Designing a minibinder against a Chloroflexota nucleotidyltransferase domain

The chemical problem at this site is that oily and charged surfaces lie side by side. The target, a nucleotidyltransferase domain-containing protein from Chloroflexota, presents helices bearing aromatic side chains next to strands and loops that carry aspartates and lysines. A binder has to cover nonpolar surface without leaving nearby charges stranded away from water. All structures and outcomes here come from computation, and none from measurement.

Target sequence: MSRTVTMSDASRVAYWQQRQVEVKKRNQGLAKQARQDARQIAAFLAKHYGVQKVVLFGSLATGPFTADSDIDLAVAGLPVADFFQAYGELMALSDFIIDLKPLEKVDPHFYQRVMTQGEVIYEAIHSG

Starting binder, 89 residues: MRRRRRRRRRRREQLREIEELIEIARRRPNRGLLERLSELLQELYWDVLRDESSDDDDGDDDRELLRKLRQVIVEYFKLKREYERRERR

Co-folded model of the target and the binder:
Amino acid sequence: MSRTVTMSDASRVAYWQQRQVEVKKRNQGLAKQARQDARQIAAFLAKHYGVQKVVLFGSLATGPFTADSDIDLAVAGLPVADFFQAYGELMALSDFIIDLKPLEKVDPHFYQRVMTQGEVIYEAIHSG
Amino acid sequence: MRRRRRRRRRRREQLREIEELIEIARRRPNRGLLERLSELLQELYWDVLRDESSDDDDGDDDRELLRKLRQVIVEYFKLKREYERRERR
């Protein structure tokens, strides 16, 4: 048993196993931080721009989330005139790339996918 | 396929123009240049964003373009904030 696995082979197997564990832990930590950032962004949009709904979608919602992943957010009720200013401001709230999509401008198939597979993280209770 | 390559080339050229204007704005910031940059950045961002929402499955080049565009947008807002601060002094 032990003589068929050299120290070099055993070291390579252990290295690969430990790297997988470390990558998974890092990605879980990144996803946790990214979800915190998304909630801060939603709160900011609600407070300063009065948005109606913020939906989290993409890899943060359904996995896997990695160091190269974006925070994908869809927003309803952000006026077109305010969009670019709001986008610039919310970039300061996260080190992740933020992808902000206005629900009023997406095609119907994308809208349905976001609303069925996404996670609503903010919704205004009384829009009237 | 041929339409997508032309579109990607056009967008990369637009981004290069914006990056050159950012460099000019770093050295000689002015309201007109910052307003022009805002228009160019918004136009390119909406153009790229529209394609992602169409559920196309070509990927890595569009994502790389969007990442670069976001970095430039961050730089733009840094310049805009610094300019506005100097105007208040």

The binder meets the target with its second and third helices. From the second, Leu41, Gln42 and Tyr45 lie against the target's helical aromatics, while Trp46, Leu49 and Glu52 reach the stretch from target Lys101 to Lys105. From the third, Ile73, Val74 and Phe77 cover target Phe84, Gly88 and Met91 between them. Each design alters the incumbent, meaning the best design so far, and every replacement is in the binder.

Design 1. For the binder carrying R67M/F77Y, predicted association with the target is strongly disfavored relative to the incumbent. In the third helix, Arg67 only grazes target Asp68, Asp70 and Ile97, whereas Phe77 rests on target Phe84 and Gly88. Glycine leaves a flat patch on a helix that suits an aromatic ring, and an added hydroxyl may find no room or partner there. The variant has no reliable placement, however, and either replacement could be responsible.

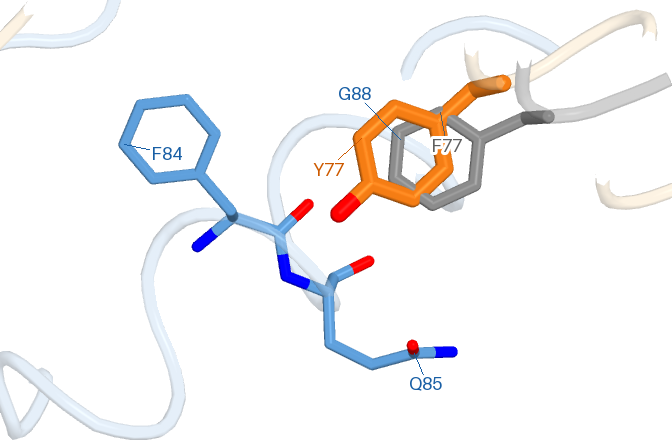
F77Y beside target Phe84, Gln85 and Gly88, with the old side chain in gray, the new one in orange and target residues in blue. Here and below, any dashes link polar atoms that lie close in one sampled model; only those that persist from model to model count as bonds in the text.

Design 2. With R70T/K80F, modelled binding drops sharply. Both positions are in the third helix, where Arg70 lies along target Ile97 and Asp99, and Lys80 hydrogen-bonds to target Gln85. Threonine lacks arginine's reach, and phenylalanine cannot make lysine's hydrogen bond. Either loss could matter, but the computation finds no convincing bound arrangement to examine.

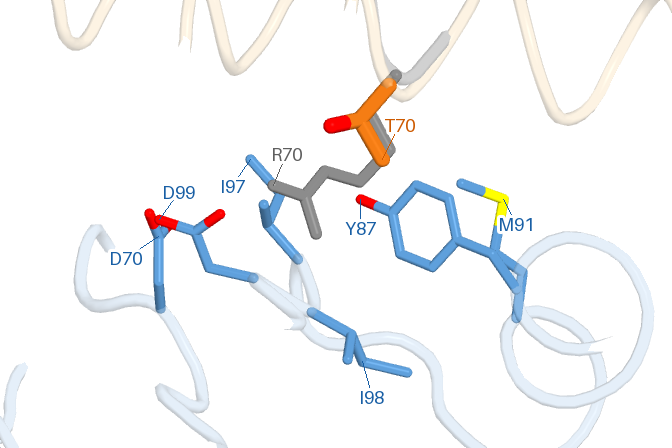
R70T, superimposed on the earlier design's pose, near target Asp70, Tyr87, Met91, Ile97 and Asp99.

Design 3. L49F/E52R has essentially no predicted effect. In the second helix, Phe49 leans on target Lys101 just as leucine does. Glu52 forms a salt bridge with that lysine, which Arg52 gives up for a glancing contact with target Asp107. The bridge appears dispensable here, unless the larger ring compensates for it. The incumbent stays.

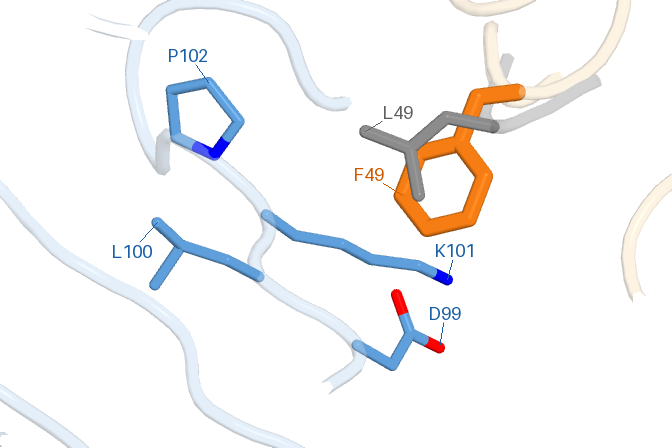
L49F beside target Asp99, Leu100, Lys101 and Pro102.

Design 4. For the binder carrying S38F/D62V, the computed association is favored over that of the incumbent. Ser38, in the second helix, hardly reaches target Phe84, but Phe38 settles against both Phe84 and Gln85. Position 62, in the third helix, makes no lasting contact as either residue. Farther along, binder Ser53 gains a hydrogen bond to target Asp107. Covering more aromatic surface is the likeliest source of the gain, although this pair does not isolate it. Both replacements are carried forward.

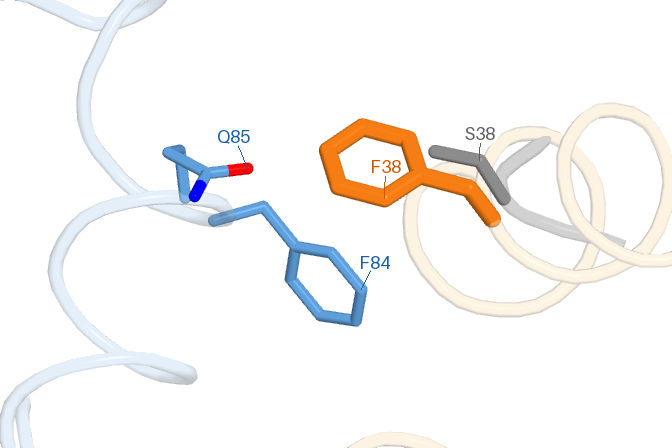
S38F beside target Phe84 and Gln85.

Design 5. With L49M, predicted binding rises. In the incumbent, Leu49 touches target Lys101 and Pro102, while Met49 keeps only the lysine. A flexible, unbranched chain may fit better along the lysine's hydrocarbon stem, but the contacts themselves do not explain the improvement. Met49 joins the incumbent.

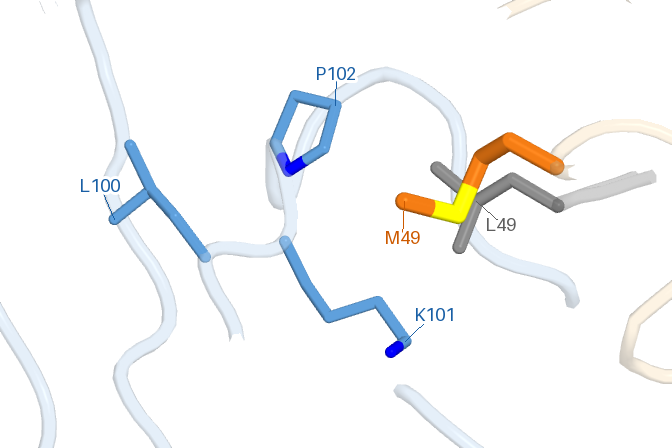
L49M beside target Leu100, Lys101 and Pro102.

Design 6. Y45H is computed to be favorable. Tyr45, in the second helix, contacts target Phe83, Phe84 and Tyr87 and hydrogen-bonds to the backbone of target Leu100. The smaller His45 retains only Phe84 and Tyr87. Its neighbors adjust: binder Met49 now reaches target Phe83 and Pro102, while binder Trp46 leaves Phe83. A compact ring may let the helix seat more comfortably, enough to outweigh the lost hydrogen bond. His45 is kept.

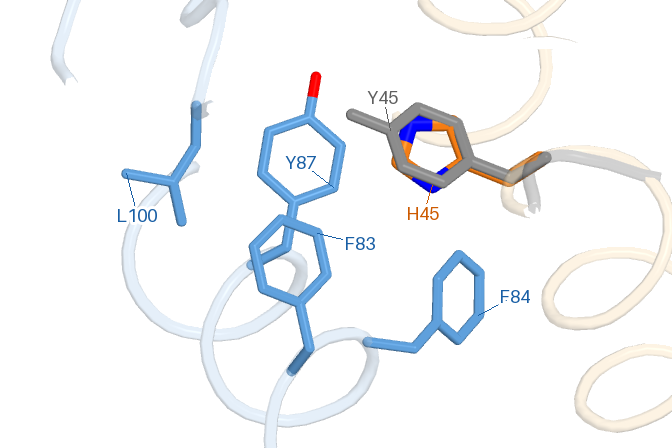
Y45H among target Phe83, Phe84, Tyr87 and Leu100.

Design 7. For the binder carrying H45M/F77R, predicted association is heavily disfavored relative to the incumbent. Two rings that border target Phe84 disappear together, and the variant cannot be placed with confidence. Bringing arginine's charge onto the nonpolar patch by target Gly88 is plausibly costly, though methionine at 45 may share the blame.

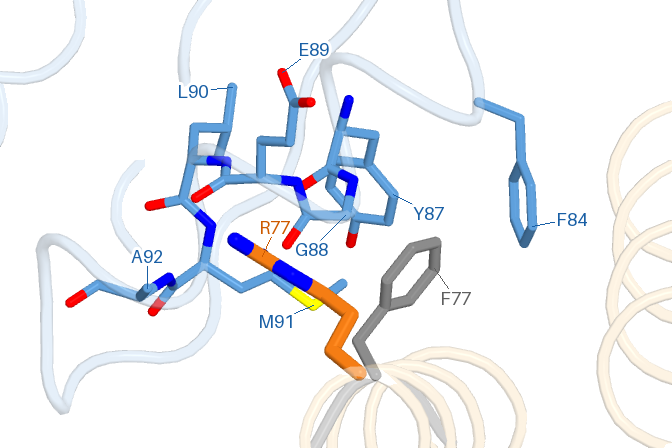
F77R, superimposed on the earlier design's pose, near target Phe84, Tyr87, Gly88, Met91 and Ala92.

Design 8. With E52K/R81L, modelled binding falls steeply. Glu52 pairs with target Lys101, albeit close to the like charge of target Asp99, and Arg81 in the third helix hydrogen-bonds to the backbone of target Gly88. Neither new side chain holds a contact. Binder Trp46 also loses target Pro102, although binder His45 gains target Phe83 and binder Arg70 bridges to target Asp70. Since design 3 tolerates a positive residue at 52, suspicion leans toward the loss of Arg81, but the backgrounds differ and the cause remains open.

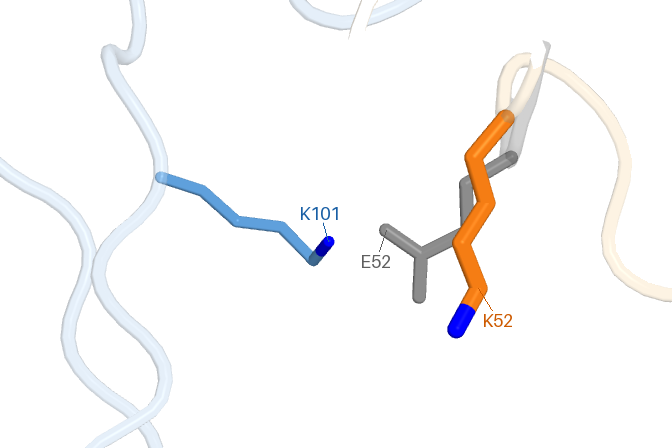
E52K beside target Lys101.

Design 9. R50L/S53T is favorable in the prediction. In the second helix, Arg50 has no lasting partner, whereas Leu50 nestles against target Pro102, Lys105 and Val106. Ser53 by now only brushes target Asp107. Thr53 hydrogen-bonds to that residue's backbone and also contacts target Lys101, Val106 and Phe110, a fitting role for a side chain with both a hydroxyl and a methyl group. Binder Trp46 adds target Val80 and Phe83, while binder Asp55 comes near the like charge of Asp107. The broader nonpolar contact probably explains the gain, and the pair enters the incumbent together.

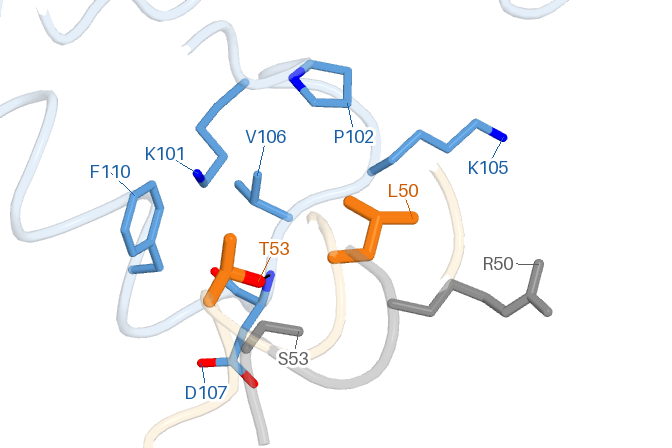
S53T and R50L against target Lys101, Pro102, Lys105, Val106, Asp107 and Phe110.

Design 10. For the binder carrying L41E/F77L, computed association is far less favored than for the incumbent. Leu41 and Phe77 flank target Phe84 from the second and third helices. Glutamate brings a charge to that ring, leucine removes a flat aromatic face, and no trustworthy complex emerges. This is the third large predicted loss involving Phe77, which suggests that it matters, although each time another replacement comes with it.

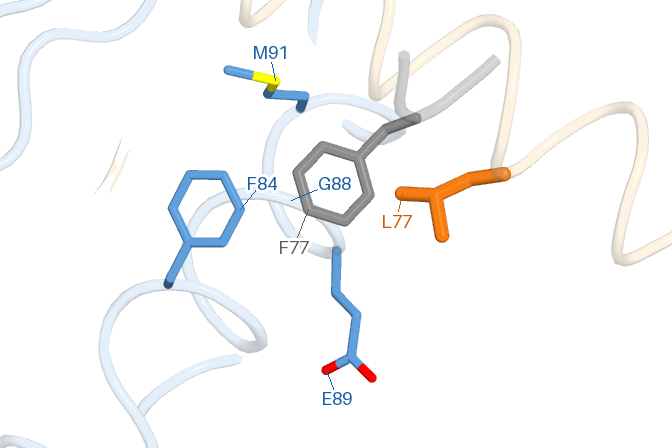
F77L, superimposed on the earlier design's pose, near target Phe84, Gly88, Glu89 and Met91.

Design 11. With D55P/L66Y, predicted binding holds steady. Asp55, in a loop, hydrogen-bonds to target His109 and forms a salt bridge with target Arg113, but sits near the negative Asp107. Pro55 trades all of this for simple contact with Asp107. In the third helix, Leu66 scarcely meets target Lys101, while Tyr66 hydrogen-bonds to both Lys101 and Asp99. Meanwhile binder Thr53 loses its backbone hydrogen bond and binder Arg70 its bridge to Asp99. Gains and losses seem to cancel, and neither replacement is kept.

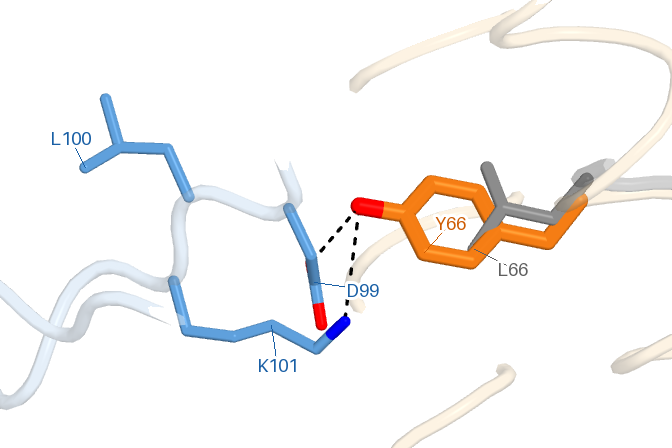
L66Y beside target Asp99, Leu100 and Lys101.

Design 12. Q42G makes no appreciable difference to computed binding. Gln42, in the second helix, lies against target Phe84, which glycine can only skim, and binder Arg70 slips off target Ile97. Evidently a side chain can touch a central residue yet contribute little, perhaps because others already cover it. The incumbent retains glutamine.

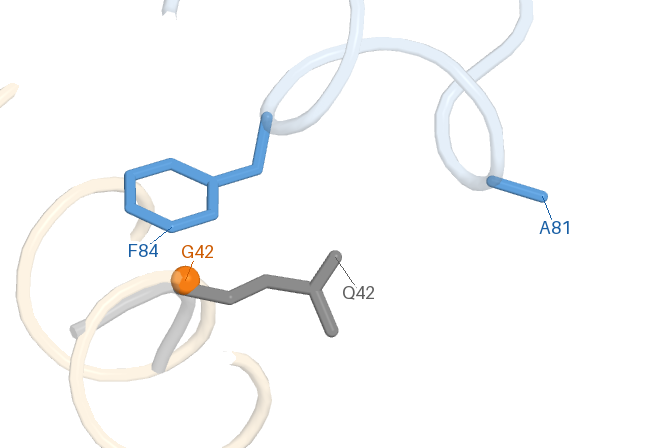
Q42G beside target Ala81 and Phe84.

Design 13. For the binder carrying V74K, predicted association is on par with the incumbent. Val74, in the third helix, rests on target Met91. Lysine preserves that contact and adds a hydrogen bond to the backbone of target Asp95. The cost of desolvating and ordering a long charged side chain may offset the new bond. Valine stays.

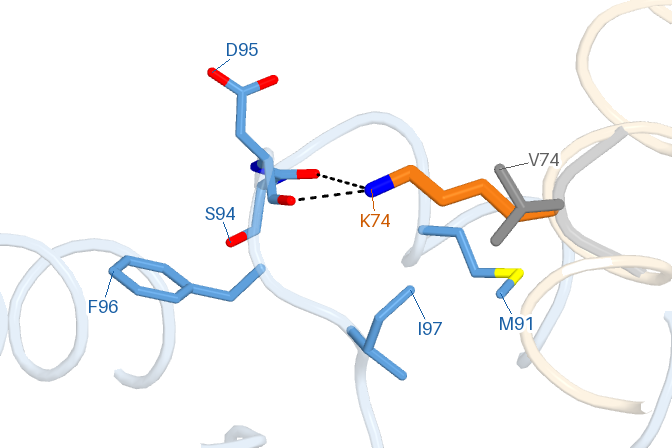
V74K near target Met91, Ser94, Asp95, Phe96 and Ile97.

Design 14. With F38I, modelled binding drops by a wide margin. Ile38 still touches target Phe84 but loses Gln85. The disturbance spreads along the binder helix: Leu41 leaves target Phe84, His45 exchanges Tyr87 for Phe83, and Met49 loses Phe83, while Trp46 picks up Phe84. This single replacement shows that being hydrophobic is not enough at 38. A broad ring appears to hold the helix in a position that a branched aliphatic chain cannot maintain.

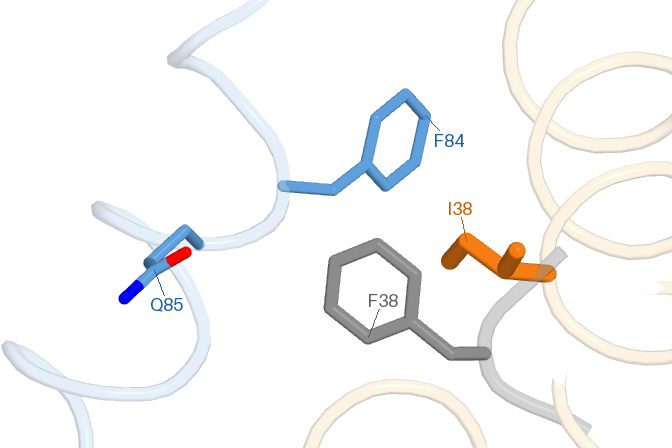
F38I beside target Phe84 and Gln85.

Design 15. F38Y/R70H is about neutral in the prediction. Tyr38 keeps a ring on target Phe84 and hydrogen-bonds to the backbone of Gln85, consistent with an aromatic preference. His70 gives up arginine's salt bridges to target Asp70 and Asp99, but it escapes the like charge of Lys101, stays on Ile97 and Asp99, and adds Tyr87. Binder His45 and Phe77 also gain target Phe83 and Met91, respectively. Packing may therefore substitute for charge at 70. The incumbent is unchanged.

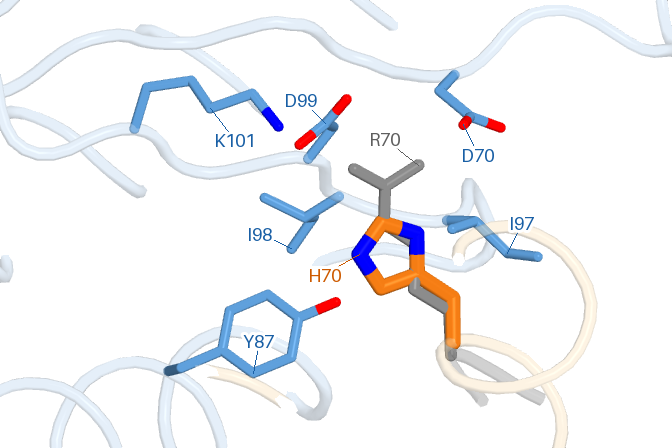
R70H among target Asp70, Tyr87, Ile97, Asp99 and Lys101.

Design 16. For the binder carrying W46R/R70A, predicted association is strongly disfavored relative to the incumbent. Trp46, in the second helix, spans target Val80, Phe83, Pro102 and Lys105, whereas arginine merely grazes Val80. Ala70 makes only faint contact with target Tyr87, Met91 and Ile97. Binder Leu50 also loses target Val106, and binder Thr53 its backbone hydrogen bond. Removing bulk from both helices probably loosens the interface, but the two contributions cannot be separated.

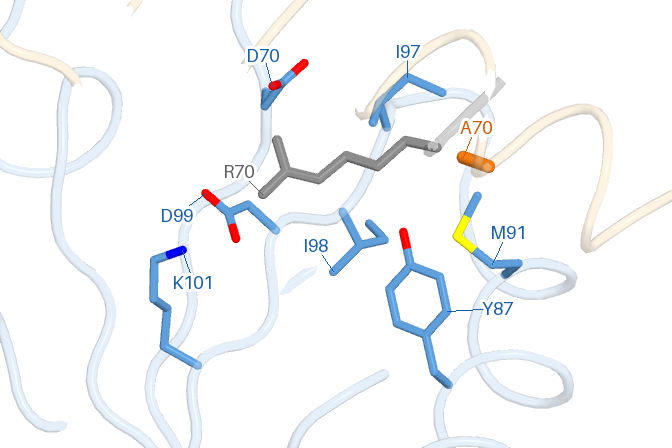
R70A near target Asp70, Tyr87, Met91, Ile97, Asp99 and Lys101.

The best design overall is design 9, which carries S38F/Y45H/L49M/R50L/S53T/D62V. It is predicted to bind far better than the starting binder, and its interface is modelled with confidence.

Final sequence: MRRRRRRRRRRREQLREIEELIEIARRRPNRGLLERLFELLQELHWDVMLDETSDDDDGDDVRELLRKLRQVIVEYFKLKREYERRERR

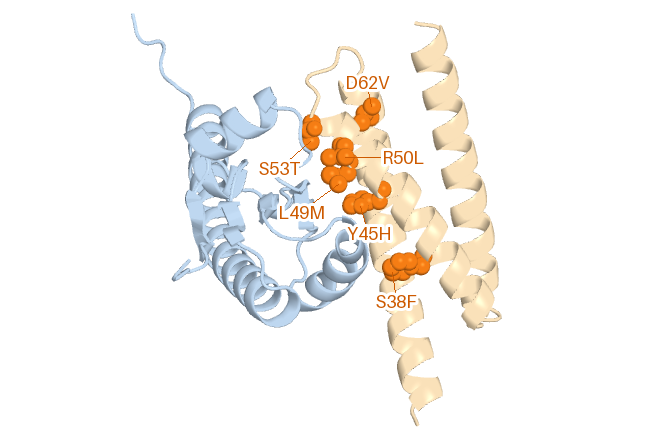
The whole final complex, with the target in pale blue, the binder in pale orange and side chains that differ from the start as orange spheres.

The predictions favor a binder that surrounds target Phe84 and extends its nonpolar contact toward target Pro102, Val106 and Phe110. The firmest preferences, from single replacements, are an aromatic ring over isoleucine at binder position 38, histidine over tyrosine at 45, and methionine over leucine at 49. Leucine at 50 and threonine at 53 are favored as a pair, combining packing with a hydrogen bond to the target backbone. Paired replacements argue, less directly, for keeping binder Leu41, Trp46, Phe77 and Arg81, and a sizeable residue such as arginine or histidine at 70. Positions 42 and 74 look tolerant, and added polar bonds at 66 and 74 bring no net predicted gain. The changes to avoid are removing rings from the core, shortening the side chain at 70, and putting charges in place of the residues that cover the target's aromatic surface.